# Nanobody design against a catfish fatty-acid binding protein

The target is a cytosolic fatty-acid binding proteins domain-containing protein from Siluroidei.

Target sequence: MDAFFGSWTLVTSDNFEKYMEALGLPPAMKEYGQNMKAVVIFSQDGDYIVKKTKMYEATNRTFTFTFKLGEEFDESTIDFRVCKSVLNLEGGKLIHLQKWDGKEATTISEIQDGKLIITFILGDIVSVRTYERI

Starting nanobody, numbered sequentially: QVQLQESGGGLVQPGGSLRLSCAASGFTVRDSFVSWVRQAPGEGREWVSSIRENTDKTYYADSVKGRFTIARDNVKNTLYLLMDSLKSDDTAVYYCARLAEDVKSRNFVYWGQGTQVTVSS

Predicted structure:
Amino acid sequence: MDAFFGSWTLVTSDNFEKYMEALGLPPAMKEYGQNMKAVVIFSQDGDYIVKKTKMYEATNRTFTFTFKLGEEFDESTIDFRVCKSVLNLEGGKLIHLQKWDGKEATTISEIQDGKLIITFILGDIVSVRTYERI
Amino acid sequence: QVQLQESGGGLVQPGGSLRLSCAASGFTVRDSFVSWVRQAPGEGREWVSSIRENTDKTYYADSVKGRFTIARDNVKNTLYLLMDSLKSDDTAVYYCARLAEDVKSRNFVYWGQGTQVTVSS
């Protein structure tokens, strides 16, 4: 996890509109994902890892998410899914698996060449968002 | 504590009308992103309608546009769903949902207990 800790600003976003449409995000929530002023912050609070997402100028809200690696939990997403979710660190990749209603989605976070790469996978749809360290 | 309590569900004939209510406590409905979400038997949750914080801007799923109206009463701190021209496909448990504020560990949405709407002849 150490490589992930810190603050990361969004610099590129690929195919995220199709990913949001496939999830069925309400129109109001799609406005958050269309915002290119996103910041992701990883930190540690005791035994928990904390992931915060800020979307400046789209909302004043900070979306805070805490987890322990390998521990399954119930997750209510902003797109109104109720998932069984788990995060694991495998080969330097942080893998977030969500399962609901016989479906699954995978989010993969990794560090490549000093950049944070977050890949969103739902069925055949793949979206890639790239962040730079602040 | 944030609480959401739905009411107003029931049995209604096709073409009928119902008004659902969601009484809120622990937060102000006007200052919150609030939604109606439904779940038919054996299916996942389906977003129905939303109203954004601090505006009158409303949003509807294509399946309910022109038939359903979301509204809030800031004095009673209550969210409403006015349902007209009900169809059998509208049969579901209807949930009131609130987008969570900052500093949440694992949940971005607070849910009510749900109220049953059944549309049958």

All structures and binding changes here are computed predictions, not measurements.

## 1. Phe108 to isoleucine

This variant has isoleucine in place of Phe108, a CDR3 residue that lies against target Phe63, Thr64, Phe65, Thr77 and Ile78 and pairs backbones with Ser76. Our model estimates that binding is unchanged, so the starting design remains the reference. Ile108 makes no lasting contact, suggesting that the ring is dispensable.

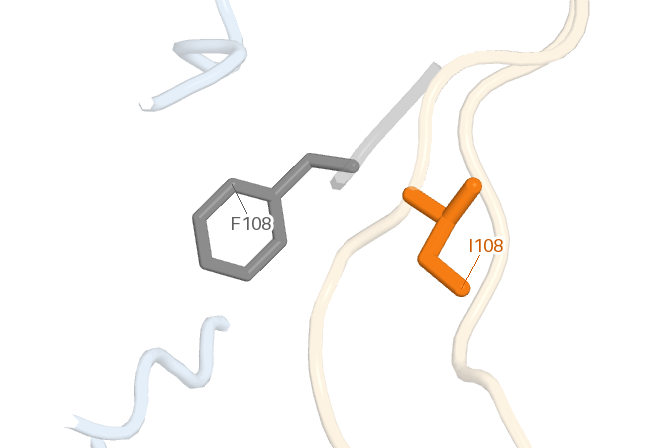
Isoleucine (orange) in place of Phe108 (gray), with the old binder overlaid on the new pose and no target residue (blue in other close-ups) near enough to draw. Throughout, dashed lines are the polar contacts of just the one model drawn; some don't hold up in repeat predictions, and the text doesn't count them.

## 2. Phe108 to glutamine

Glutamine goes in place of the same Phe108, against the target's strands. The change seems to help predicted binding, and this becomes the reference. Gln108 keeps the backbone bond to target Ser76 and touches Ile78. A polar side chain may suit this threonine-rich surface better than either hydrophobic one.

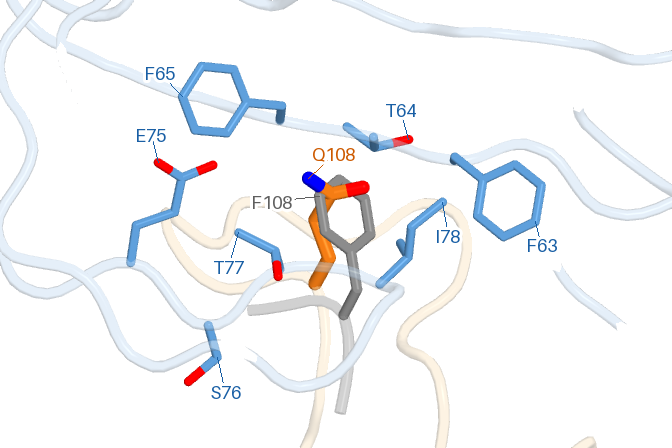
Glutamine in place of Phe108, with target Phe63 to Phe65 and Glu75 to Ile78.

## 3. Asp102 to histidine

Histidine goes in place of CDR3 Asp102, which rests on target Thr62. In silico, affinity is on par with the reference, which stays. His102 only grazes target Thr64, so its ring apparently adds little.

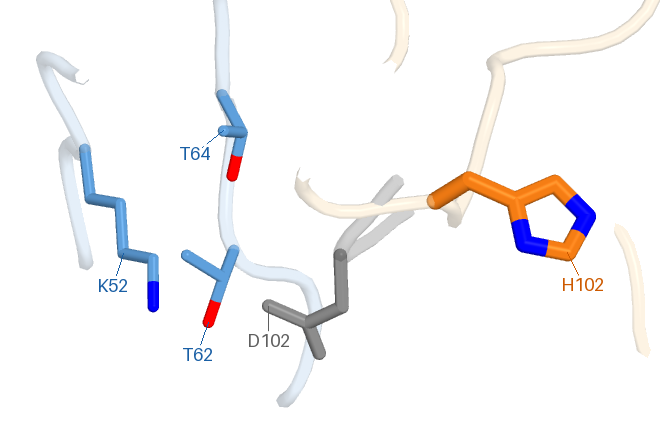
Histidine in place of Asp102, with target Lys52, Thr62 and Thr64.

## 4. Glu53 to proline

This variant has proline in place of CDR2 Glu53, which brushes target Tyr32 and Thr59 to Arg61. Our model estimates that this boosts binding, and it is carried forward. Pro53 itself hardly reaches the target, but binder Asp102 gains contact with target Arg61 and a hydrogen bond to the Thr62 backbone, while binder Lys57 loses its salt bridge to target Glu31. The benefit is probably indirect.

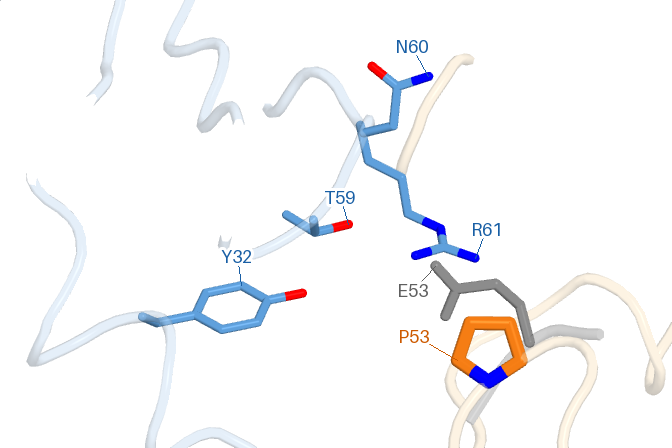
Proline in place of Glu53, with target Tyr32, Thr59, Asn60 and Arg61.

## 5. Val29 to isoleucine, Ala100 to leucine

Isoleucine goes in place of CDR1 Val29, which has no stable target contact, and leucine in place of CDR3 Ala100, which skims target Thr62 and Phe63. The pair seems to help predicted binding and becomes the reference. Neither new residue makes much contact, but binder Phe33 now meets target Tyr32, and binder Lys104 touches target Thr64 and forms a salt bridge with Asp45. Either replacement may be settling the loops.

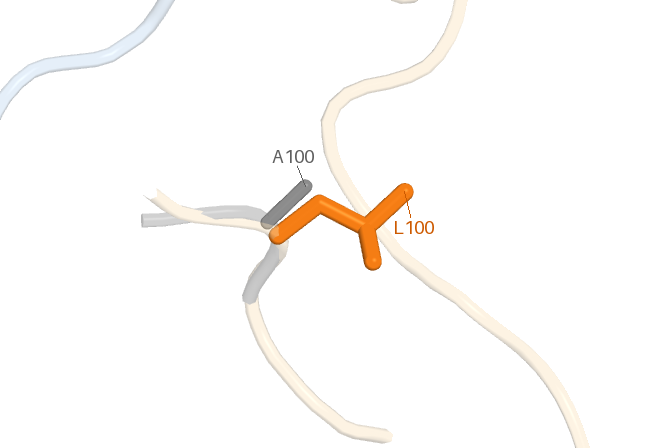
Leucine in place of Ala100, with no target residue near enough to draw.

## 6. Val103 to histidine

Histidine goes in place of CDR3 Val103, which lightly touches target Thr64. In silico, affinity declines, so valine stays. His103 adds no contact, while binder Ser105 loses its backbone bond to target Thr64, and binder Leu99 and Gln108 lose some packing. Valine's branched side chain may favor the loop's extended shape.

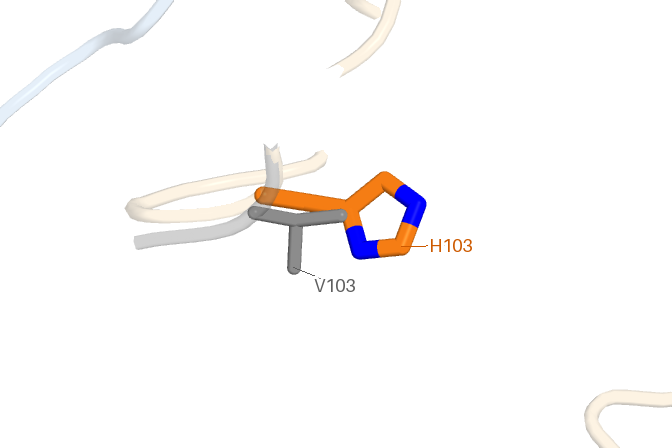
Histidine in place of Val103, with no target residue near enough to draw.

## 7. Arg106 to serine

This variant has serine in place of CDR3 Arg106, which forms a salt bridge with target Glu71 and leans on Phe73. Our model estimates no change in binding, and the reference stands. Ser106 keeps only the Phe73 contact, so the salt bridge appears to contribute little.

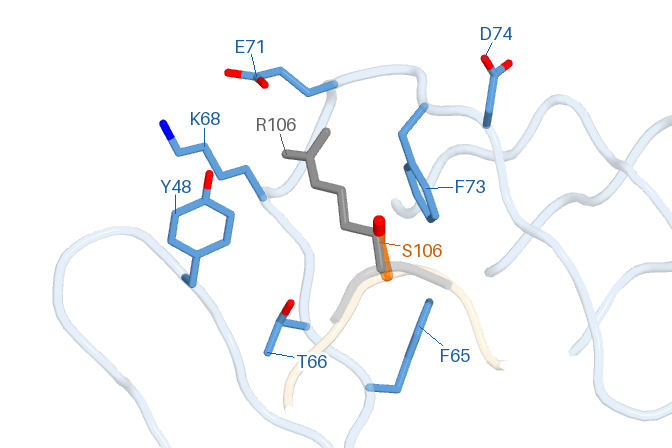
Serine in place of Arg106, near target Thr66, Glu71 and Phe73.

## 8. Ser105 to leucine

Leucine goes in place of CDR3 Ser105, whose backbone pairs with target Thr64 and Thr66. The change seems to hurt predicted binding badly and is dropped. Only the Thr66 bond survives, and binder Lys104 comes away from both threonines. A bulky side chain probably keeps the loop from lying along the target strand.

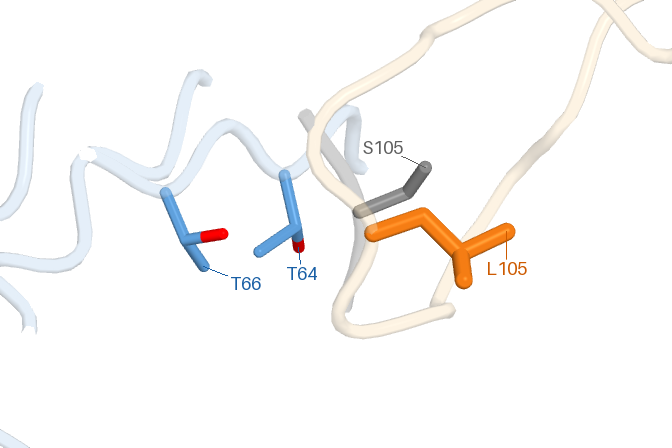
Leucine in place of Ser105, with target Thr64 and Thr66.

## 9. Ser50 to leucine, Tyr59 to histidine

In CDR2, leucine goes in place of Ser50, which grazes target Ala28, and histidine in place of Tyr59, which covers target Pro27 and Ala28. In silico, affinity falls below the reference, so neither is kept. Leu50 meets Ala28 and His59 retains only Pro27, while binder Ser105 loses its bond to target Thr64. Repacking at the helix may shift the binder, though the two effects cannot be separated.

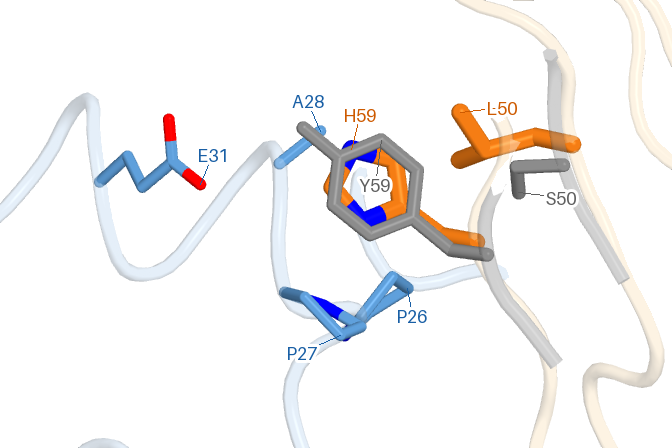
Leucine and histidine in place of Ser50 and Tyr59, with target Pro26, Pro27, Ala28 and Glu31.

## 10. Asp56 to glycine, Arg106 to serine

Glycine goes in place of CDR2 Asp56, which lacks stable target contacts, and serine in place of Arg106, the partner of target Glu71 and Phe73. Our model estimates similar binding, and the reference stays. Ser106 holds Phe73, and binder Asp102 gains a hydrogen bond to target Thr62. Neither charge appears essential.

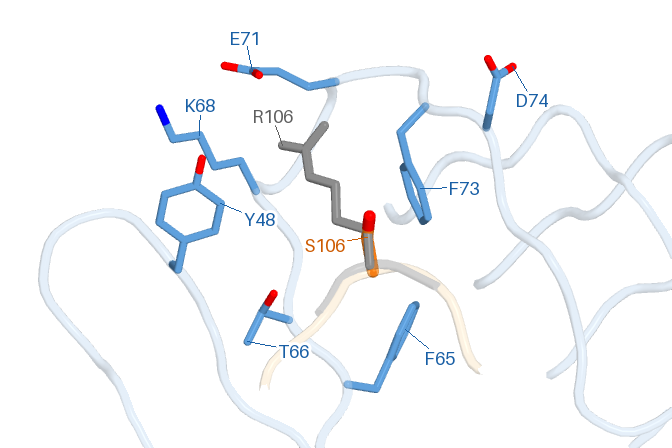
Serine in place of Arg106, beside target Lys68, Glu71 and Phe73.

## 11. Arg52 to tyrosine, Leu99 to tryptophan

Tyrosine goes in place of CDR2 Arg52, salt-bridged to target Glu31, and tryptophan in place of CDR3 Leu99, nestled among target Met29, Tyr32, Phe63 and Ile78. The pair seems to do nothing for predicted binding and is not kept. Tyr52 trades the salt bridge for contact with target Ala28. Trp99 loses target Tyr32 but adds Arg61, Phe80 and a hydrogen bond to the Ile78 backbone. Gains and losses may cancel.

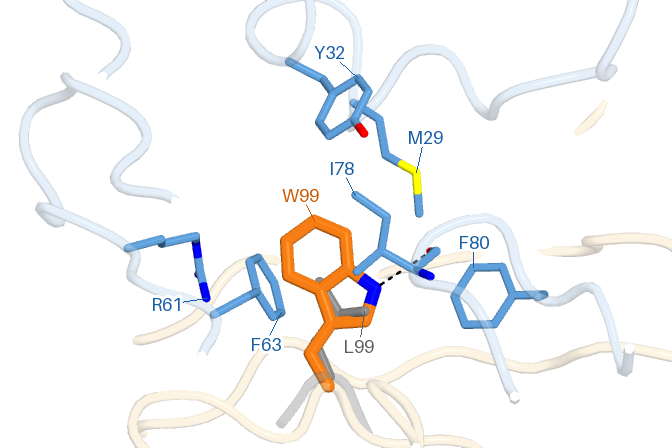
Tryptophan in place of Leu99, with target Met29, Tyr32, Arg61, Phe63, Ile78 and Phe80.

## 12. Arg106 to proline

This variant has proline in place of Arg106, which contacts target Glu71 and Phe73. In silico, affinity declines, and the reference stands. Pro106 still meets Phe73, but binder Ser105 loses its backbone bond to target Thr64. Since serine is tolerated here, proline's rigid backbone is a likelier cause than the missing charge.

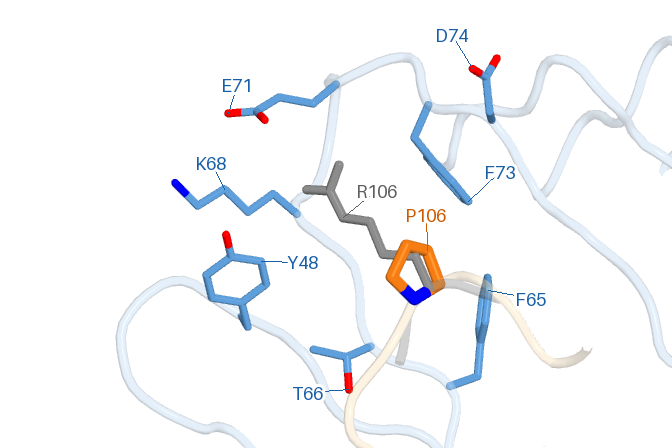
Proline in place of Arg106, near target Thr66, Glu71 and Phe73.

## 13. Pro53 to glutamate

Glutamate returns in place of Pro53, which just reaches target Arg61. Our model estimates that binding is about the same, so proline stays. Glu53 gains a hydrogen bond to target Thr59 and a salt bridge to Arg61, and binder Lys57 and Tyr59 bond to target Glu31. These may offset the loss of binder Ser105's bond to target Thr64. Proline's earlier advantage seems to depend on the surrounding sequence.

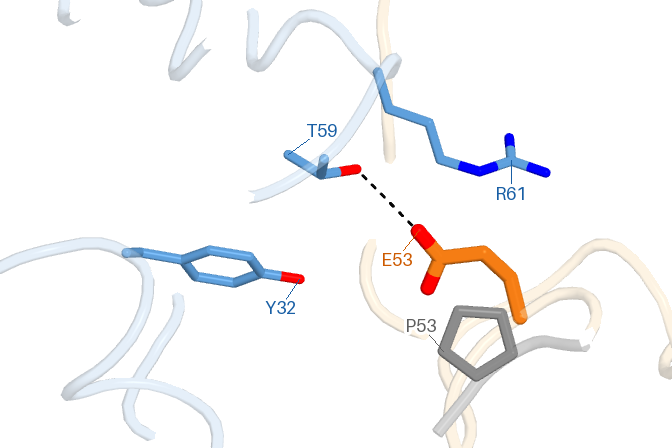
Glutamate in place of Pro53, with target Tyr32, Thr59 and Arg61.

## 14. Val34 to methionine, Asp56 to glycine, Arg106 to serine

Methionine in place of CDR1 Val34 joins glycine in place of Asp56 and serine in place of Arg106. Of the old residues, only Arg106 holds the target, at Glu71 and Phe73. The combination seems to help predicted binding and becomes the reference. Binder Trp47 gains target Ala28, and binder Arg52 and Pro53 settle against target Tyr32, though Arg52 loses its salt bridge. Comparison with variant 10 points to Met34, alone or with its partners. Lacking stable target contact, it probably acts through the nanobody's core.

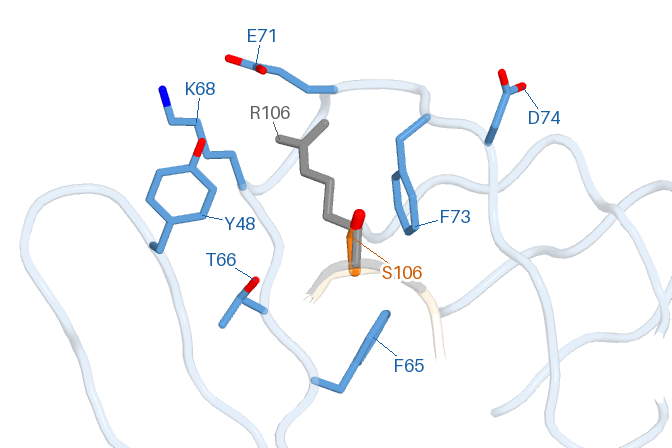
Serine in place of Arg106, with target Glu71, Phe73 and Asp74.

## 15. Ala97 and Leu100 to lysine, Ser106 to asparagine

In CDR3, lysines go in place of Ala97, which grazes target Phe80, and Leu100, which skims target Thr62 and Phe63. Asparagine goes in place of Ser106, which rests on target Phe73. In silico, affinity falls far below the reference, and all three are dropped. The complex cannot be modelled reliably, so contacts offer no explanation. Burying charge in nonpolar surroundings is one possible cause.

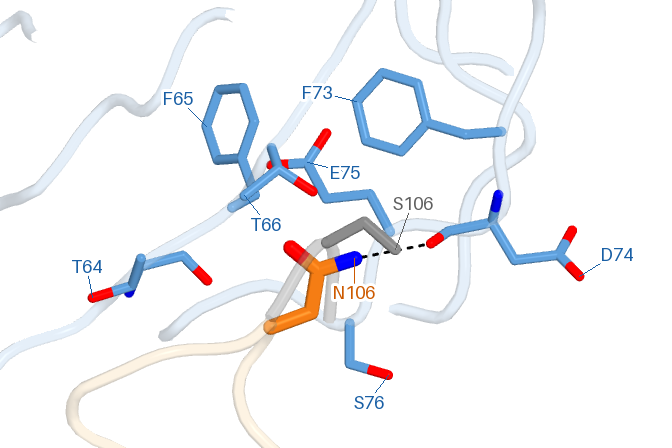
Asparagine in place of Ser106, with target Thr64 to Thr66 and Phe73 to Ser76.

## 16. Arg52 to lysine, Ser105 to methionine

Lysine goes in place of Arg52, now against target Tyr32, and methionine in place of Ser105, paired with target Thr64 and Thr66. Our model estimates diminished binding, and the reference stays. Lys52 bonds to target Ala28 and Glu31, but Met105 loses both backbone bonds. Variant 8 suggests bulk at 105 as the cause, although this pair does not isolate it.

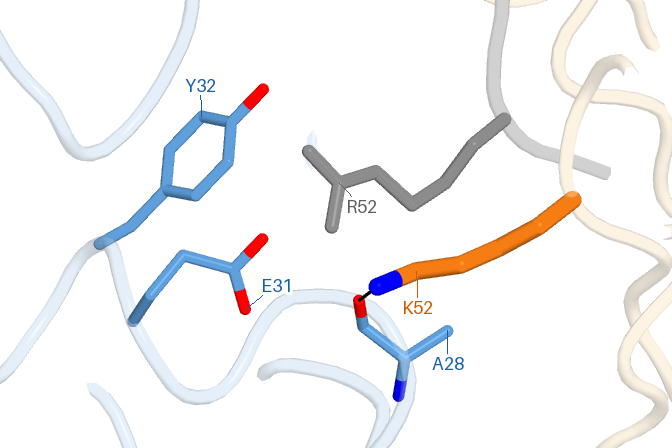
Lysine in place of Arg52, with target Ala28, Glu31 and Tyr32.

## What this target wants from a binder

Variant 14 is the best overall, with a confidently modelled interface and far better predicted binding than the start. It carries Ile29, Met34, Pro53, Gly56, Leu100, Ser106 and Gln108.

Final sequence: QVQLQESGGGLVQPGGSLRLSCAASGFTIRDSFMSWVRQAPGEGREWVSSIRPNTGKTYYADSVKGRFTIARDNVKNTLYLLMDSLKSDDTAVYYCARLLEDVKSSNQVYWGQGTQVTVSS

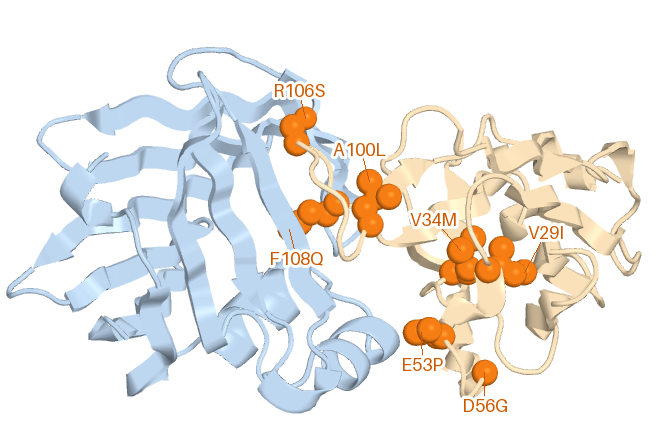
The final complex, with the target pale blue, the binder pale orange and side chains that differ from the start as orange spheres.

The predictions favor a CDR3 that pairs backbones with the target's strands: binder Asp102 with target Thr62, Ser105 with Thr64 and Thr66, and Gln108 with Ser76. They prefer valine at 103, a small serine at 105 and polar glutamine at 108, while 106 needs no charge.

They also favor nonpolar and aromatic cover, with binder Val37, Trp47, Val109 and Trp111 around target Phe80, binder Phe33 and Tyr59 on the helix, and a large hydrophobic residue at 99 between helix and strands. Binder Lys57, Glu101 and Lys104 form salt bridges with target Glu31, Arg61 and Asp45, respectively. Most of these positions are untested by replacement. Slightly larger nonpolar residues behind the contact surface, at 34 and at 29 and 100 together, accompany predicted gains.

The predictions disfavor bulk at binder position 105, histidine at 103, proline at 106, Leu50 combined with His59, and lysines at 97 and 100 combined with Asn106.